Client: How does a minibinder cover an exposed strand edge and a greasy patch bordered by charges? My target is the peptidase C50 domain of Emericella nidulans separin.

Target: RRNGTYILNPTGDLKTTQETFEKDLSSLKGWTGMVNRQPTEDEFKDSLQSKSLFLYFGHGSGAQYIRGRTVKRLDRCAVAFLMGCSSGTLTEAGEY

Starting binder: QKLKSPFSIDFIETRRNGKTSFIALAVNGSPKEQKKVFDAILDIIRNGGEISEKAKEKFTDEEVKLFEEMLNQ

Consultant: It must satisfy backbone hydrogen bonds while burying nonpolar surface. Here the binder's second strand pairs with target A80 and L82, and its first helix lies against target F21, L25 and F81. All structures and outcomes I describe are modelled, so they are plausible but unconfirmed by experiment.

Client: What does the first step, I45E, do?

Consultant: Predicted affinity increases, and the substitution is kept. In the first helix, isoleucine rests against target W31 and L53. Glutamate leaves W31, retains L53, and forms a salt bridge and a hydrogen bond with target R2. This border seems to reward a complementary charge.

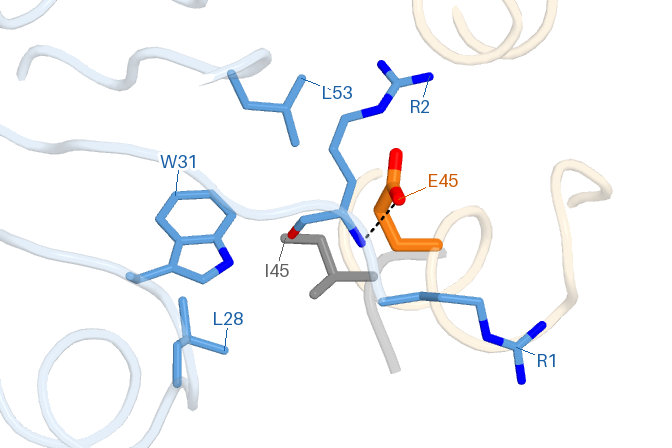
I45E near target R1, R2, W31 and L53, with the old side chain gray, the new one orange and target residues blue. These views use one predicted model apiece and draw its polar contacts as dashes; the text goes by what most predictions agree on, which may be fewer bonds.

Client: And Q34H, in the same helix?

Consultant: The modelled interface improves, making this the best design so far. Both residues touch target F21 and M83 and hydrogen-bond to the G84 backbone. Histidine gives up a bond to the M83 backbone but settles against G84, so its flat ring may fit more snugly.

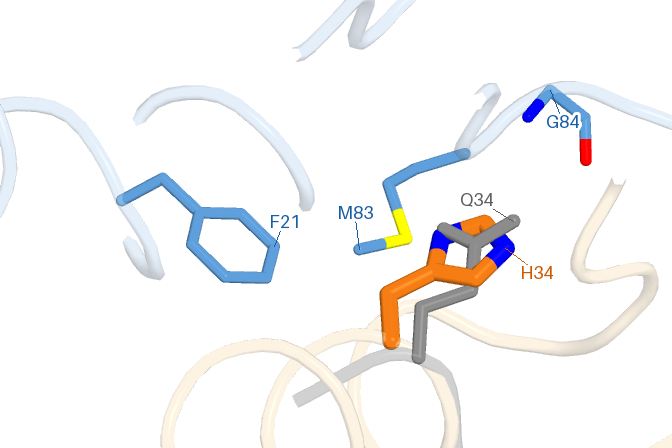
Q34H beside target F21, M83 and G84.

Client: What about D10K/A26I, on the first and second strands?

Consultant: The calculation is indifferent, so neither is adopted. Binder position 10 goes from grazing target A93 to a salt bridge with E95, while isoleucine sits against target L82, which alanine hardly reaches. Contacts with target K72 and A80 are lost elsewhere, perhaps cancelling the gains.

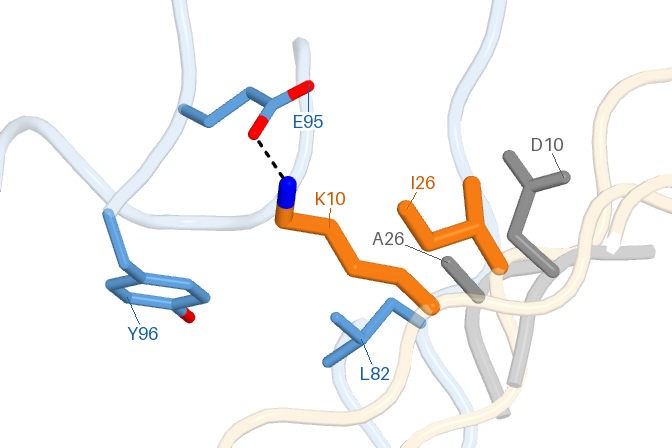
D10K/A26I near target L82, E95 and Y96, with the old binder overlaid on the new pose.

Client: How does K35H fare?

Consultant: It is strongly disfavored by the calculation and is dropped. This first-helix lysine lies along target T20 and F21 and forms a salt bridge with D24. Histidine, shorter and mostly neutral, retains only F21, suggesting that reach and positive charge matter here.

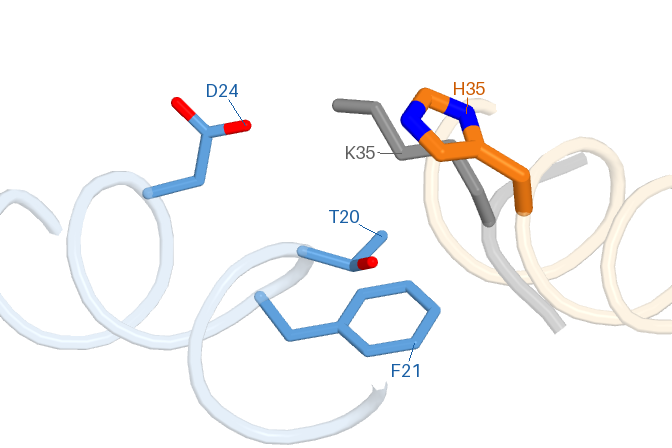
K35H with target T20, F21 and D24.

Client: What happens with A24L/P31N?

Consultant: Predicted affinity decreases sharply, and the pair is discarded. On the second strand, leucine keeps target L82 but trades A80 for L90. In the first helix, asparagine hydrogen-bonds to target T17 but loses proline's contact with T16. Crowding at the strand or loss of proline's rigidity could be responsible; this step cannot separate them.

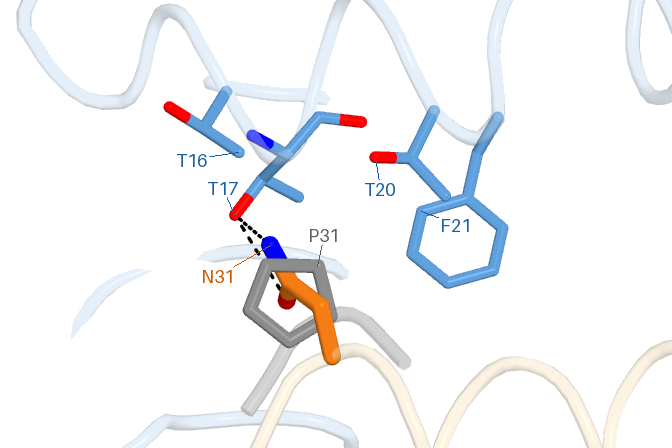
P31N near target T16, T17, T20 and F21.

Client: And A26I/E62K?

Consultant: This pair outperforms the best design so far in silico, and both are carried forward. Isoleucine turns alanine's marginal contact into packing against target S61 and L82. Binder position 62, in the third helix, has no persistent target contact before or after. Added packing is a tempting explanation, but A26I brings no net gain alongside D10K, so neither substitution can take sole credit.

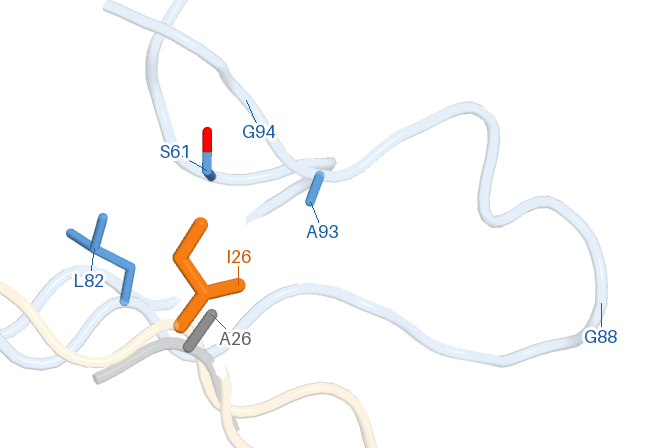
A26I with target S61, L82 and nearby residues.

Client: What does shortening a side chain with L25A do?

Consultant: Predicted affinity holds level, and leucine stays. Either residue on this strand touches target F81 and makes backbone hydrogen bonds with A80 and L82. The position probably works mainly through its backbone.

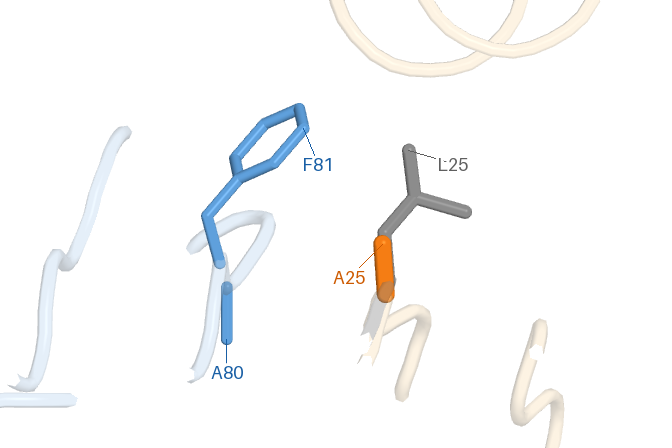
L25A beside target A80 and F81.

Client: How about F22Y, on that same strand?

Consultant: The calculation finds little difference, so phenylalanine remains. Tyrosine preserves contact with target V71, C77 and A80 but loses L48 and Y96. The added hydroxyl appears tolerated without being useful.

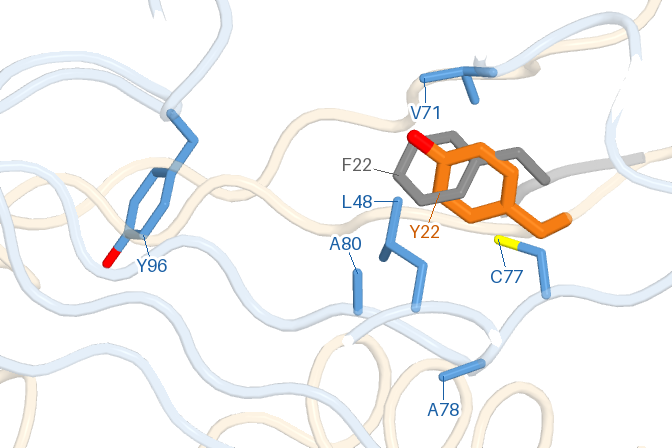
F22Y among target L48, V71, C77, A80 and Y96.

Client: What comes of I12K/S21I?

Consultant: The modelled interface deteriorates, and both are set aside. The original strand residues only brush the target, whereas lysine meets target E92 and A93, and isoleucine meets K72. Meanwhile binder T14, R16 and F22 lose contact with target K72, R73 and L48, respectively. Similar losses occur in neutral steps, so the contacts leave the cause unclear.

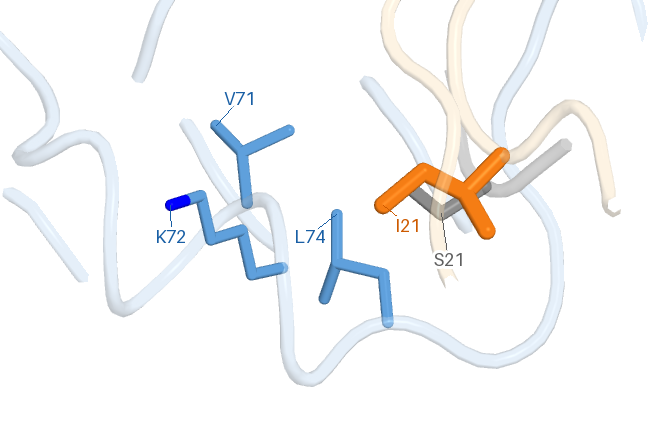
S21I near target V71, K72 and L74.

Client: And N28Y?

Consultant: It ties with the best design so far in silico and is not retained. This second-strand asparagine skims target G84, S86 and L90, while tyrosine leans on L90. Elsewhere, binder L42 parts from target L28, possibly offsetting that gain.

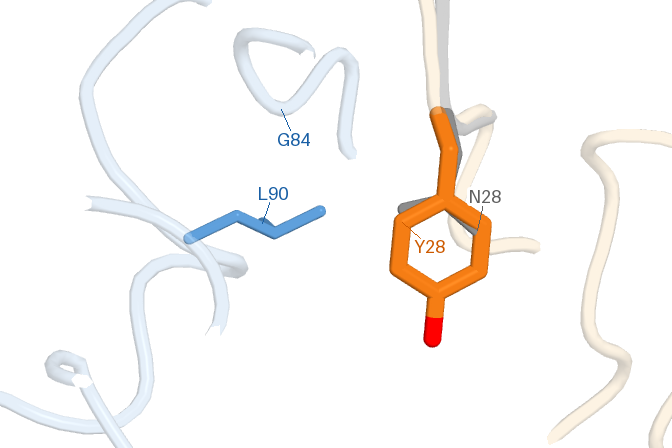
N28Y with target G84 and L90.

Client: What does F22L do?

Consultant: It probably underperforms in silico, so it is left out. Leucine still reaches target V71 and C77, but no longer L48, A80 or Y96. Reduced packing is visible, though that alone does not establish a cause.

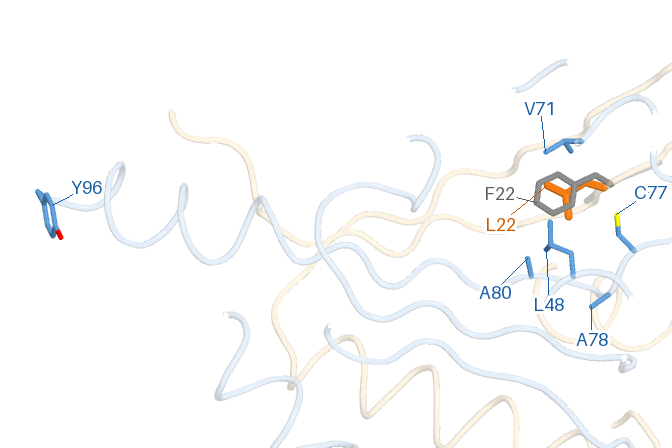
F22L amid target L48, V71, C77, A80 and Y96.

Client: How does T14E/L42W compare?

Consultant: Predicted affinity probably decreases, and neither is kept. On the first strand, glutamate touches target K72 as threonine does, without forming a salt bridge. In the first helix, tryptophan adds target R1 and W31 to leucine's L28 contact, while binder F38 loses L28. The large ring might disturb its neighbor, but neither substitution is tested alone.

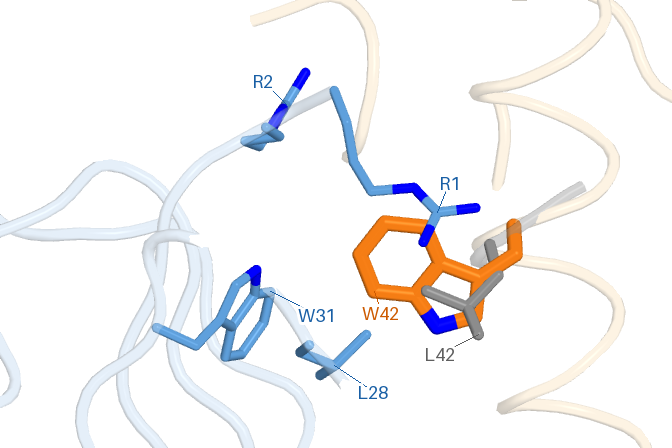
L42W beside target R1, R2, L28 and W31.

Client: What about introducing a charge with F22K?

Consultant: Predicted affinity is about unchanged, and phenylalanine stays. Lysine gives up all the ring's contacts and finds no steady partner. The pose shifts, with binder S5 and S8 engaging target A93, G94 and T91, which may compensate. Packing at position 22 therefore cannot by itself explain why leucine seems to fare worse than lysine.

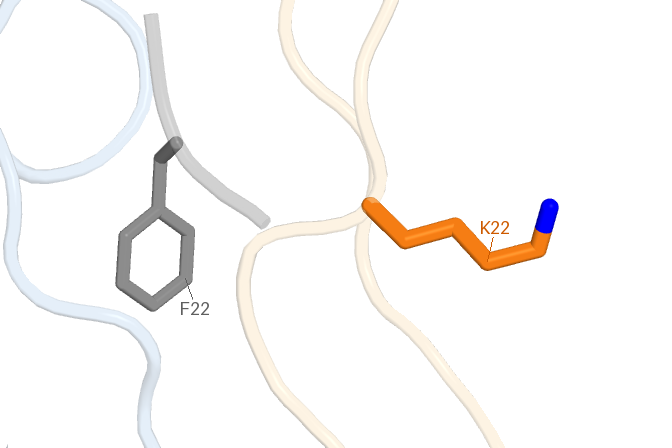
F22K with the old binder overlaid on the new pose and no target residue near enough to draw.

Client: And the reversal H34Q?

Consultant: It is disfavored by the calculation, so histidine remains. Glutamine regains its hydrogen bond to the target M83 backbone but loses the packing on G84, and binder F38 again leaves target L28. This supports the earlier inference that ring fit matters more here than an extra hydrogen bond.

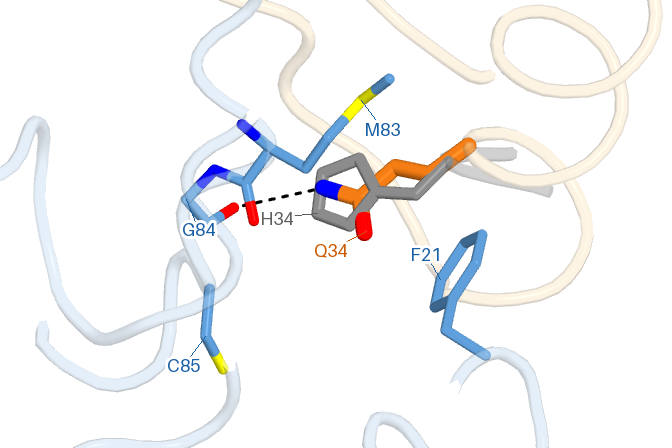
H34Q with target F21, M83, G84 and C85.

Client: Which design is best overall?

Consultant: The one carrying A26I/Q34H/I45E/E62K. It far outperforms the start in silico, although confidence in its modelled interface is only moderate.

Final binder: QKLKSPFSIDFIETRRNGKTSFIALIVNGSPKEHKKVFDAILDIERNGGEISEKAKEKFTDKEVKLFEEMLNQ

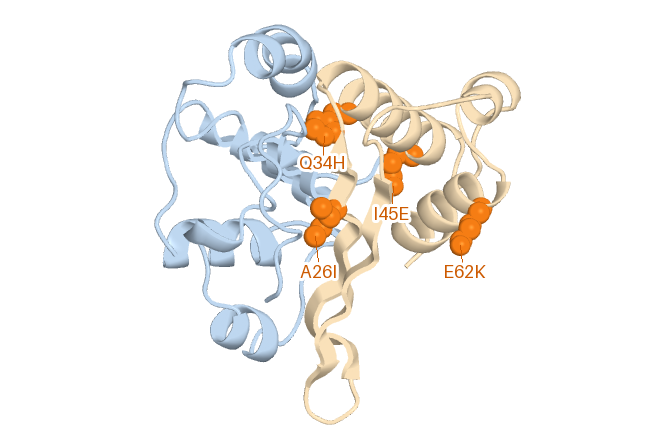
The final complex, with the target pale blue, the binder pale orange and side chains that differ from the start as orange spheres.

Client: So what does this target want from a binder?

Consultant: The predictions favor a strand whose backbone, at binder positions 23, 25 and 27, pairs with target A80 and L82, beside nonpolar helix residues such as binder F38, I41 and L42. Around that core, they prefer histidine at 34 against target G84, lysine at 35 for target D24, and glutamate at 45 for target R2. Isoleucine at 26 is favored together with lysine at 62.

Binder position 25 tolerates alanine, and 22 accepts either tested aromatic, or lysine with a shifted pose. The calculations argue against K35H, A24L/P31N and I12K/S21I and, less certainly, F22L and T14E/L42W. Avoid adding bulk merely to gain contacts, which often brings no predicted benefit here.